The target is a Barstar family protein with this sequence: MWAPYDSQGRAAWLDLTTRAWRVPTPRPDRSGGEYHLDGRFVTDVPGLHCAIAEALLGPGRYFGREWNAFKDCLCGGFGVAPPFTLTWHDSEVAHRALADVVEDPEGQLSYFEEIVQLLERRGVTVVLR

The starting binder is a nanobody, numbered sequentially along its chain: QVQLQESGGGSVQAGGSLTLSCAASGYTYRLLYMGWFRQAPGKENEGVAAIRTLSGTTTYADSVKGRFTISRDNAKDTVYLRMNSLKPEDTAIYYCASTQVSIWNRETVDYWGQGTQVTVSS

Co-folded model of the target and the binder:
């Protein structure tokens, strides 16, 4: 119970409960499903990861908040694992907004393109709309 | 929309070479595969070669492996099919094709070119 703690105690409580949600669970993953990503608001890297988590698991859920965590989530343990189909609606928003954002500074792909390629390599069928 | 424009078709003697080009324009950022299909007279349309736009990974029909090479110009949305050691059975209309889905087959093609004739004479 966090309610009787001061601000420091409440912050520590929240951090512990947030970490618990980011840890893989023993529950079986779903696979083979079809998911739809609303791309209209994917204007930065955090927004991309929020939109992916929302598409796969629903609002307020976790599927990685940055590149390495997202890669780990695709290995399973977070509710959904490849193979599955992801239809990315209004994908031009991310394409444009992340055009100059890179994960690999020596690579040729934008962050958006790197995410799509990673999904393909992990057995996700990607549909860009 | 996406438009595909082929060029480079023509007539050649058996054993000769041709290079086809396909330039894509429009919303090309959505394309996940580009490649070629062909249709010979009286035959069904068949896949020839494809390239994944992001990784550059290529695939080929067994009948053209070792003779045809697909490549892509990363600075432009242009795909090339270099056809060497051409045979009369390579005679067909060649169609550029592209997909917005990460699956390559005739049913997943989203955009087709107009086609270019390749004729290989004995």
């Amino acid at each position: 119970m966090w309610a009787p703690y001061d601000s420091q105690g409440r912050a520590a409580w929240l951090d512990l409960t947030t970490r618990a949600w980011r840890v893989p669970t023993p529950r079986p993953d779903r696979s083979g499903g079809e998911y739809h990503l609303d791309g209209r608001f994917v204007t930065d890297v955090p927004g991309l990861h929020c939109a992916i988590a929302e598409a796969l698991l629903g609002p307020g859920r976790y599927f990685g908040r940055e590149w390495n965590a997202f890669k780990d989530c695709l290995c399973g343990g977070f509710g959904v694992a490849p193979p599955f189909t992801l239809t990315w609606h209004d994908s031009e928003v991310a394409h444009r907004a992340l055009a100059d954002v890179v994960e690999d500074p020596e690579g040729q792909l934008s962050y958006f393109e790197e995410i799509v390629q990673l999904l393909e390599r992990r057995g996700v069928t990607v549909v860009l709309r | 929309q996406v438009q595909l424009q082929e060029s480079g078709g023509g007539s050649v003697q058996a054993g000769g070479s041709l290079t086809l080009s396909c330039a894509a324009s429009g919303y090309t950022y959505r394309l996940l595969y580009m490649g070629w299909f062909r249709q010979a007279p009286g035959k069904e349309n068949e896949g020839v070669a494809a390239i994944r736009t992001l990784s550059g990974t290529t695939t080929y029909a067994d009948s053209v492996k070792g003779r045809f090479t697909i490549s892509r110009d990363n600075a432009k949305d242009t795909v090339y099919l270099r056809m060497n050691s051409l045979k009369p059975e390579d005679t067909a209309i060649y169609y550029c094709a592209s997909t917005q889905v990460s699956i390559w087959n005739r049913e997943t093609v989203d955009y087709w070119g107009q086609g270019t004739q390749v004729t290989v004479s004995s």

All structures and binding effects described here are computed rather than measured, and the predictions may be mistaken.

The first trial, Y29E+S102A, scores far below the starting design, which remains the parent. In the parent, binder Tyr29 in CDR1 rests against target Glu92 and His95. Binder Ser102 in CDR3 lies against target Glu120 and hydrogen-bonds to the backbone of target Val126 through both its backbone and its hydroxyl. The variant cannot be placed reliably on the target. Alanine lacks the hydroxyl, and glutamate would bring a negative charge toward Glu92, so either replacement could be responsible.

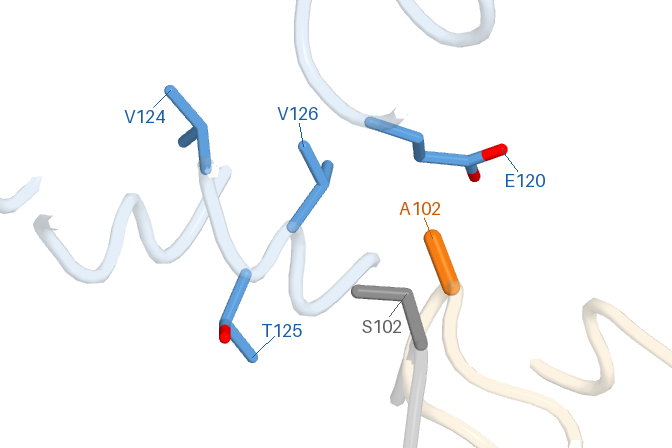
S102A near target Glu120, Thr125 and Val126, with the old side chain in gray, the new one in orange and target residues in blue. The close-ups each come from a single predicted structure, whose polar contacts are dashed; only those that persist from model to model count as bonds in the text.

The second trial makes R52Y+S55L in CDR2 and gives a large predicted loss. Binder Arg52 and Ser55 only graze target Glu120 and Gln117, respectively, yet the variant has no dependable pose. Removing a positive charge near Glu120 may matter, as may adding bulk beside the target helix.

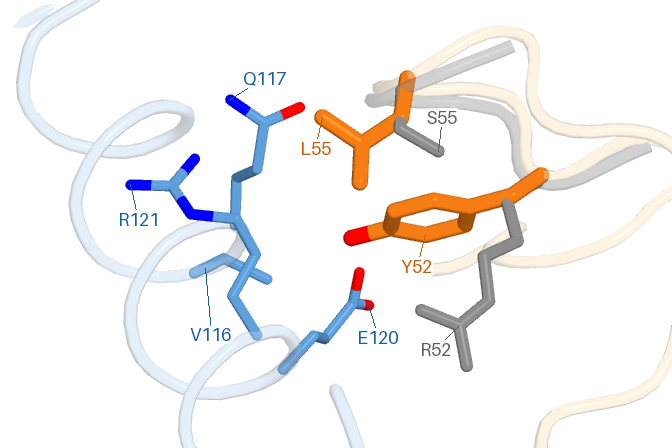
R52Y+S55L, overlaid on the parent's pose, beside target Gln117, Glu120 and Arg121.

Y29T+L54N is predicted to bind much worse than the parent. Binder Leu54 normally lies across Glu113, Val116 and Gln117 of the target helix, where it can cover the valine and the carbon stems of its polar neighbors. The variant's position is uncertain. Asparagine probably suits this patch poorly, but the simultaneous loss of the binder's Tyr29 ring prevents a separate verdict.

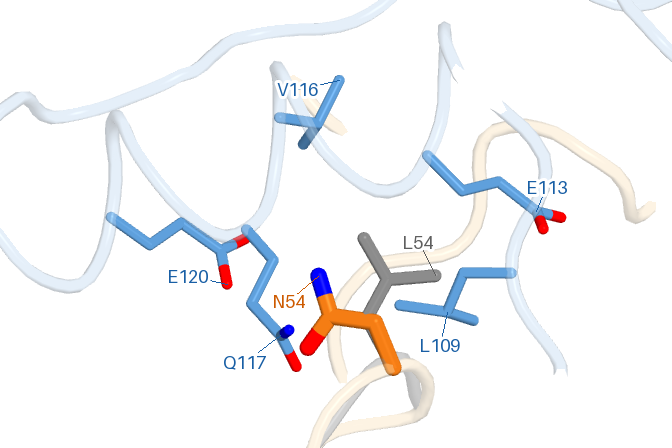
L54N, overlaid on the parent's pose, beside target Glu113, Val116 and Gln117.

With S55L+S102F, the design scores far below the parent. Both replacements put large hydrophobic groups where the binder had serines, one near target Gln117 and the other between target Glu120 and Val126. No reliable complex emerges. Phenylalanine cannot supply the side-chain hydrogen bond of Ser102 and may be too large for its space.

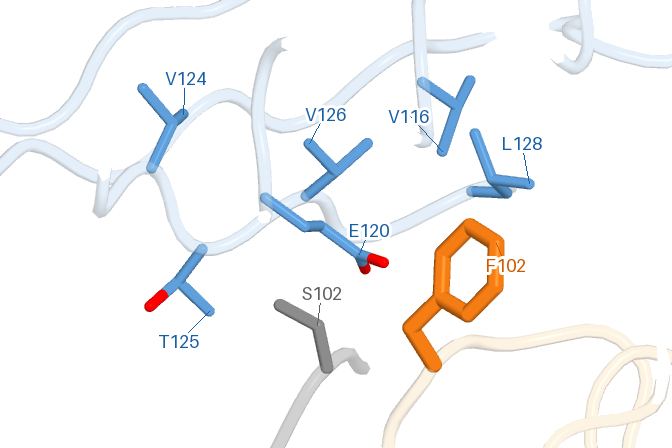
S102F among target Val116, Glu120, Val126 and Leu128.

S55N+S102N changes the same binder positions and brings a large predicted loss. The binding mode is again unresolved. Asparagine can form hydrogen bonds, but its amide reaches farther than a serine hydroxyl and may be misplaced for the backbone of target Val126. An effect of binder Asn55 near target Gln117 cannot be excluded.

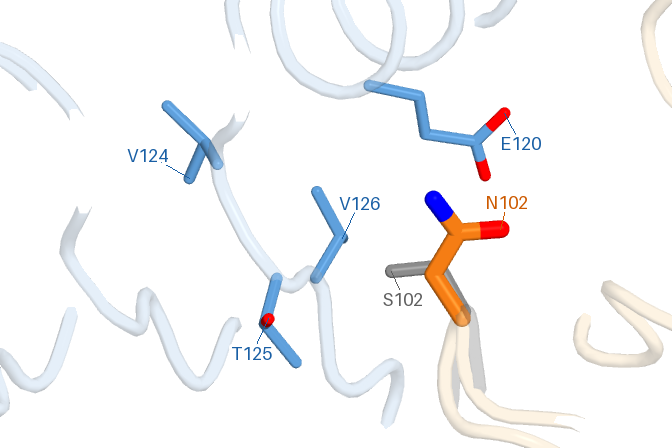
S102N, overlaid on the parent's pose, near target Glu120, Thr125 and Val126.

The sixth trial, L54H+Q100I, is predicted to bind far worse. In the parent, binder Gln100 holds the backbone of target Leu128 through both main-chain and side-chain hydrogen bonds. Isoleucine has no side-chain group for this, while histidine puts a polar ring where binder Leu54 met the helix. Either change might explain why the variant has no convincing placement.

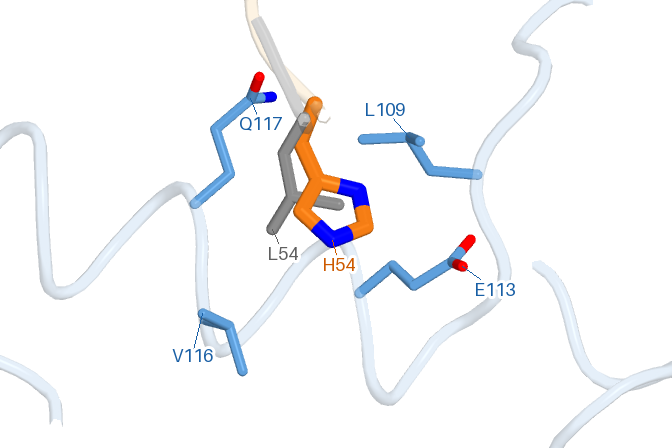
L54H, overlaid on the parent's pose, beside target Glu113, Val116 and Gln117.

R30N+S102A scores far below the parent. The long side chain of binder Arg30 lies along target Leu128 and Arg129, and asparagine would have less reach there. However, the variant's pose is undetermined, and it shares S102A with the first trial, so the missing hydroxyl could account for the result without any contribution from position 30.

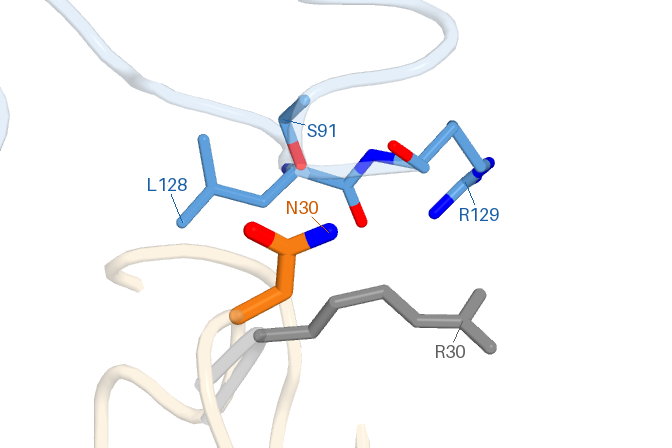
R30N, overlaid on the parent's pose, near target Ser91, Leu128 and Arg129.

For R52L+S102Q, the prediction is a large loss. Leucine removes the binder's positive charge near target Glu120, and glutamine lengthens the side chain that bonded to target Val126. The variant finds no trustworthy pose. Suspicion gathers on binder Ser102, although every replacement of it so far has come with a second change.

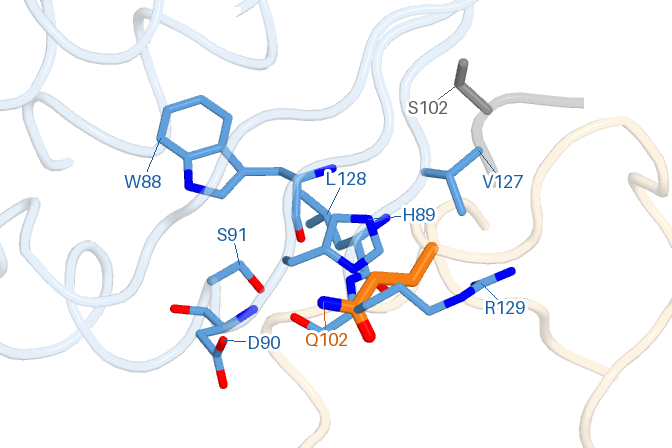
S102Q, overlaid on the parent's pose, with target residues including Trp88, Val127, Leu128 and Arg129.

The ninth trial, D110E, scores about level with the parent. Binder Asp110 in CDR3 has no consistent contact with the target, whereas glutamate, one methylene longer, forms a salt bridge with target Arg129. Binder Arg52 also gains a salt bridge with target Glu120, and binder Ser102 settles against target Val126. These added contacts bring no clear predicted benefit, and the replacement is not kept.

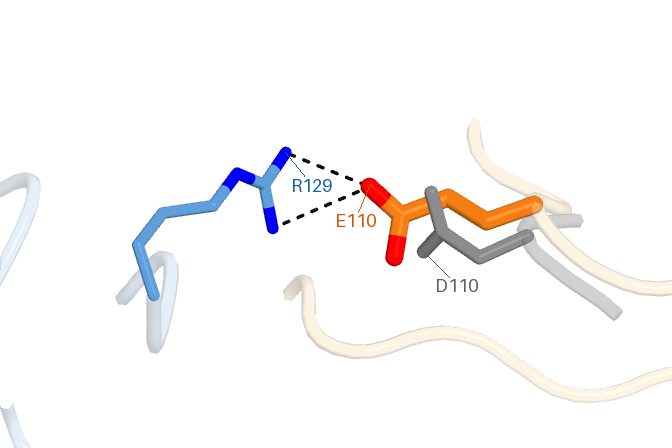
D110E beside target Arg129.

Y29L, made alone, is predicted to bind much worse. The contact of binder Tyr29 with target Glu92 and His95 gives way to a complex that cannot be modelled with confidence. Because this replacement is isolated, it suggests that hydrophobicity is not enough here, and that this part of the target favors the broad, flat face of an aromatic ring.

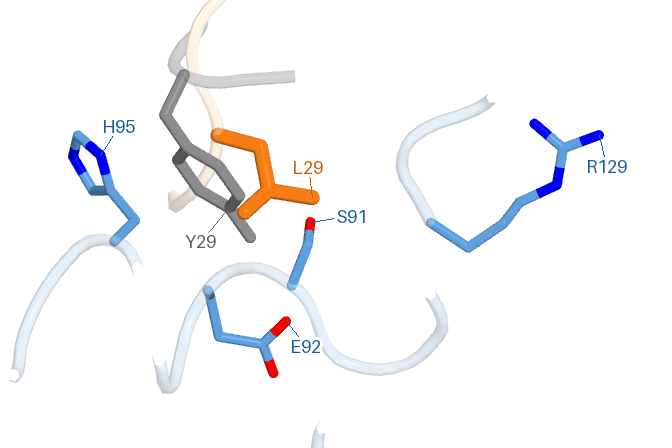
Y29L, overlaid on the parent's pose, near target Ser91, Glu92 and His95.

Y29W+I103T scores above the parent and is carried forward. Binder Trp29 keeps the contacts with target Glu92 and His95 and extends them to Ser91. Binder Thr103 only brushes target Thr125, against which isoleucine had packed, and binder Arg30 loosens its contact with target Arg129. The larger aromatic surface is a plausible source of the gain, consistent with the losses whenever position 29 lacked a ring, but neither replacement is tested alone.

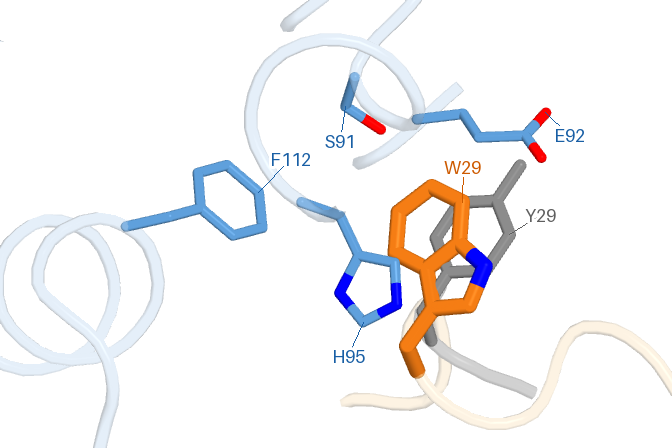
Y29W beside target Ser91, Glu92, His95 and Phe112.

On this new parent, S102D produces a large predicted loss. The binder's serine bonded to the backbone of target Val126 while touching target Glu120, and the aspartate variant has no reliable pose. A carboxylate cannot donate a hydrogen bond and would probably repel Glu120. This trial isolates position 102, and together with the uncharged replacements it suggests a need for both the small size and the hydroxyl of serine.

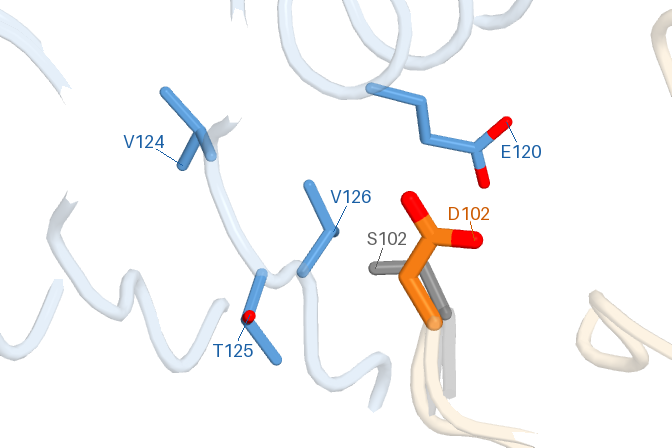
S102D, overlaid on the parent's pose, near target Glu120, Thr125 and Val126.

The thirteenth trial, L32M+L54Y, scores far below the parent. Binder Leu32 sits on Val126 and Leu128 of the target strand, while binder Leu54 covers the helix around target Val116. With both changed, the binder's placement becomes uncertain. Flexible methionine and bulky tyrosine may fit these surfaces less closely than leucine, though their effects cannot be separated.

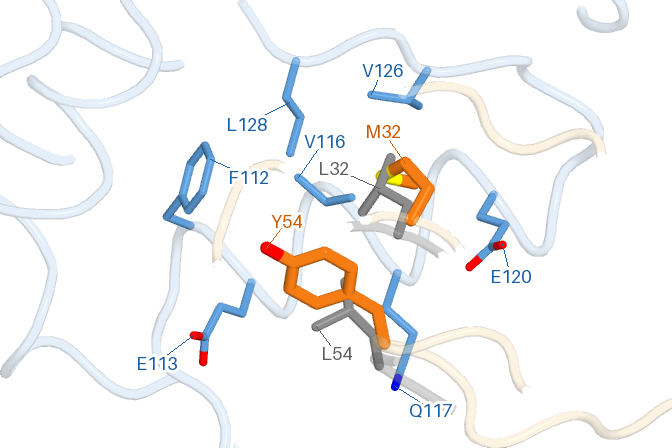
L32M+L54Y near target Glu113, Val116, Gln117, Val126 and Leu128.

Y27K+R30A gives a predicted gain, and both replacements join Y29W+I103T in the parent. Binder Tyr27 had no persistent target contact, but Lys27 forms a salt bridge with target Glu92. Binder Arg30 was by now only skimming target Leu128 and Arg129, and Ala30 retains a light touch on Leu128. The pair in effect moves a positive charge from beside a target arginine to beside a target glutamate, and either half of that move could help.

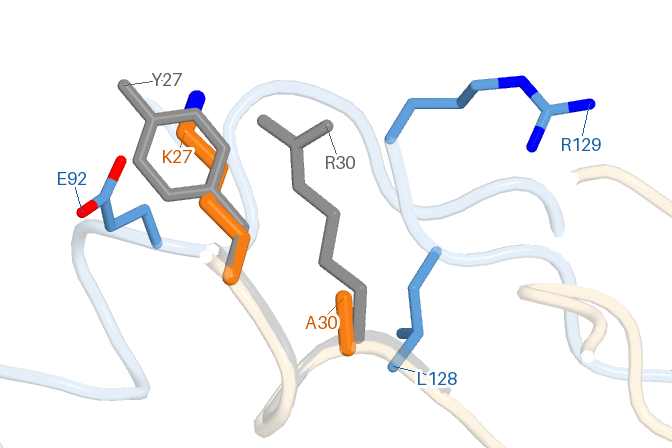
Y27K+R30A with target Glu92, Leu128 and Arg129.

L54I+S102A is predicted to bind far worse than this parent. Isoleucine preserves the hydrophobic character of binder Leu54 but branches closer to the backbone, which may alter its fit on the target helix. Alanine again removes the hydroxyl that bonds to target Val126. No dependable pose results, and with S102A present the trial cannot show whether isoleucine alone would be tolerated.

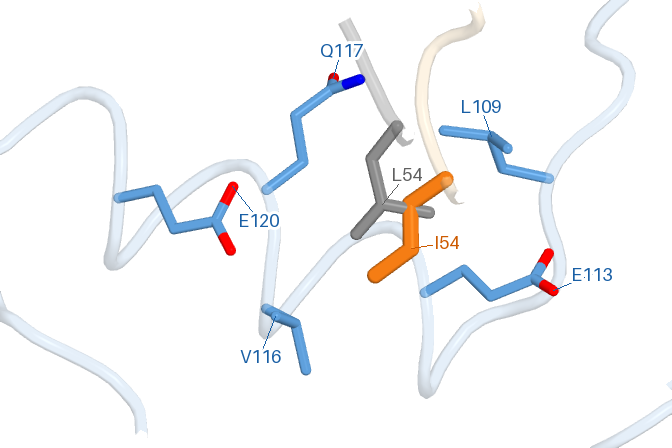
L54I beside target Glu113, Val116 and Gln117.

The single replacement S55Y scores far below the parent. Here the variant does retain a modelled pose, in which binder Tyr55 presses against target Gln117, a residue that serine only grazed. The contacts do not explain the loss, and a closer contact evidently need not mean better predicted binding.

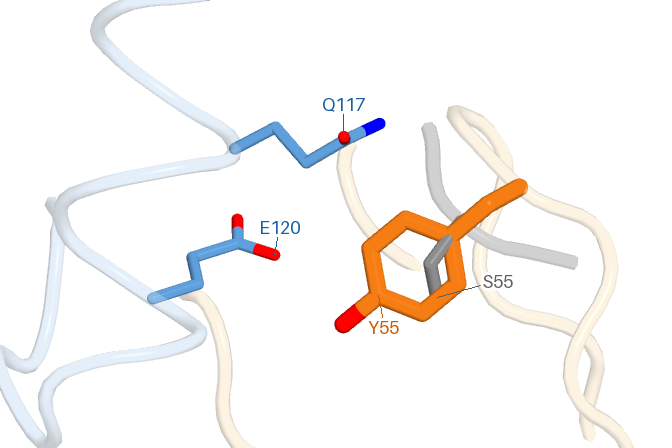
S55Y near target Gln117 and Glu120.

L32Y+V101I leads to a large predicted loss. In the parent, these binder residues engage the same target strand, Leu32 at Val126 and Leu128, and Val101 at Val127. Both replacements add volume, and the variant cannot be positioned with confidence. Crowding along the strand is a reasonable inference, although it cannot be assigned to one position.

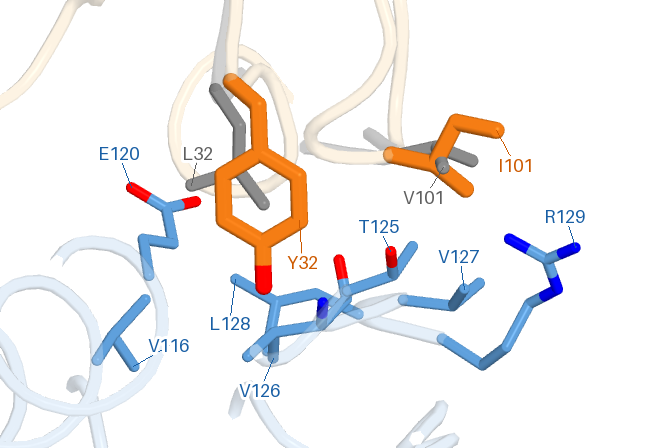
L32Y+V101I near target Val116, Val126, Val127 and Leu128.

The eighteenth trial repeats D110E on the current parent, and the variant is predicted to bind better and is kept. As before, binder Glu110 makes a salt bridge with target Arg129 where aspartate had no stable contact. Binder Leu32 also gains contact with target Val116, and binder Thr103 closes onto target Thr125. The same replacement was neutral in the starting design, so its value appears to depend on the intervening changes. The removal of binder Arg30 from the vicinity of Arg129 is one possible cause, but no variant isolates it.

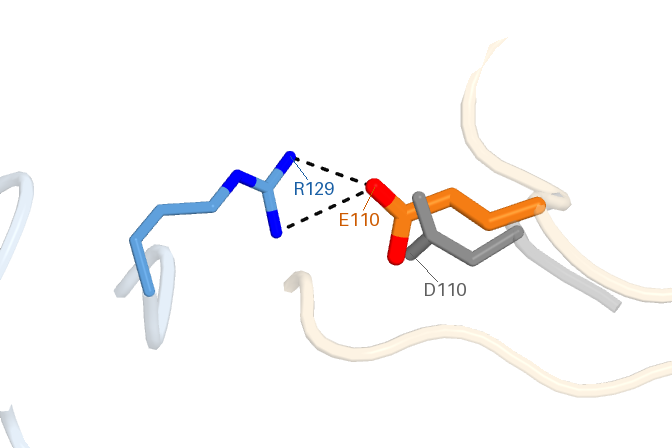
D110E with target Arg129.

The best design overall carries Y27K+Y29W+R30A+I103T+D110E, has a confidently modelled interface, and is predicted to bind far better than the starting nanobody. Its sequence is: QVQLQESGGGSVQAGGSLTLSCAASGKTWALLYMGWFRQAPGKENEGVAAIRTLSGTTTYADSVKGRFTISRDNAKDTVYLRMNSLKPEDTAIYYCASTQVSTWNRETVEYWGQGTQVTVSS

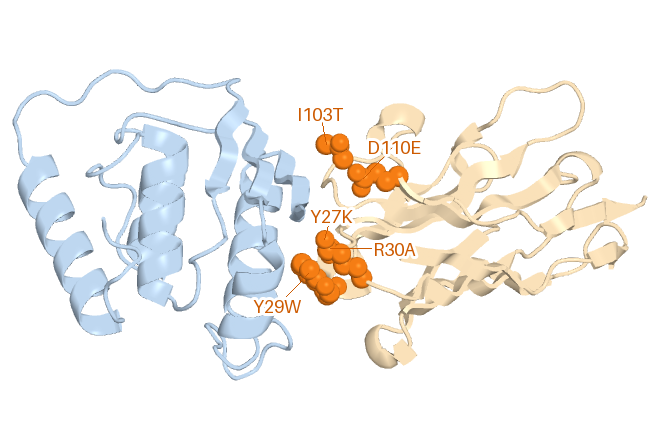
The whole final complex, with the target in pale blue, the binder in pale orange and the side chains that differ from the start as orange spheres.

Against this target, the predictions favor a binder whose CDR3 pairs with the target strand from Thr125 to Leu128. Binder Gln100 and Ser102 hydrogen-bond to that strand through both backbone and side chain, while binder Val101 and Thr103 rest on target Val127 and Thr125. The case for keeping Ser102 is the strongest, since every variant that replaces it scores far lower. Beside this pairing, the predictions favor leucine at binder positions 32 and 54, covering target Val116, Val126 and Leu128, although the evidence for both comes only from paired replacements.

At binder position 29, the favored side chain is a large aromatic one, with tryptophan in the best design reaching target Ser91, Glu92, His95 and Phe112. Complementary charges appear useful around this core: binder Arg52 pairs with target Glu120, and binder Glu110 with target Arg129, while a small alanine suffices at binder position 30. Binder Lys27 can pair with target Glu92, though that bridge is not among the final model's steady contacts. The predictions argue against removing the ring at binder position 29, changing the shape or polarity of the two leucines, enlarging Ser55, or giving up the small hydroxyl side chain of Ser102.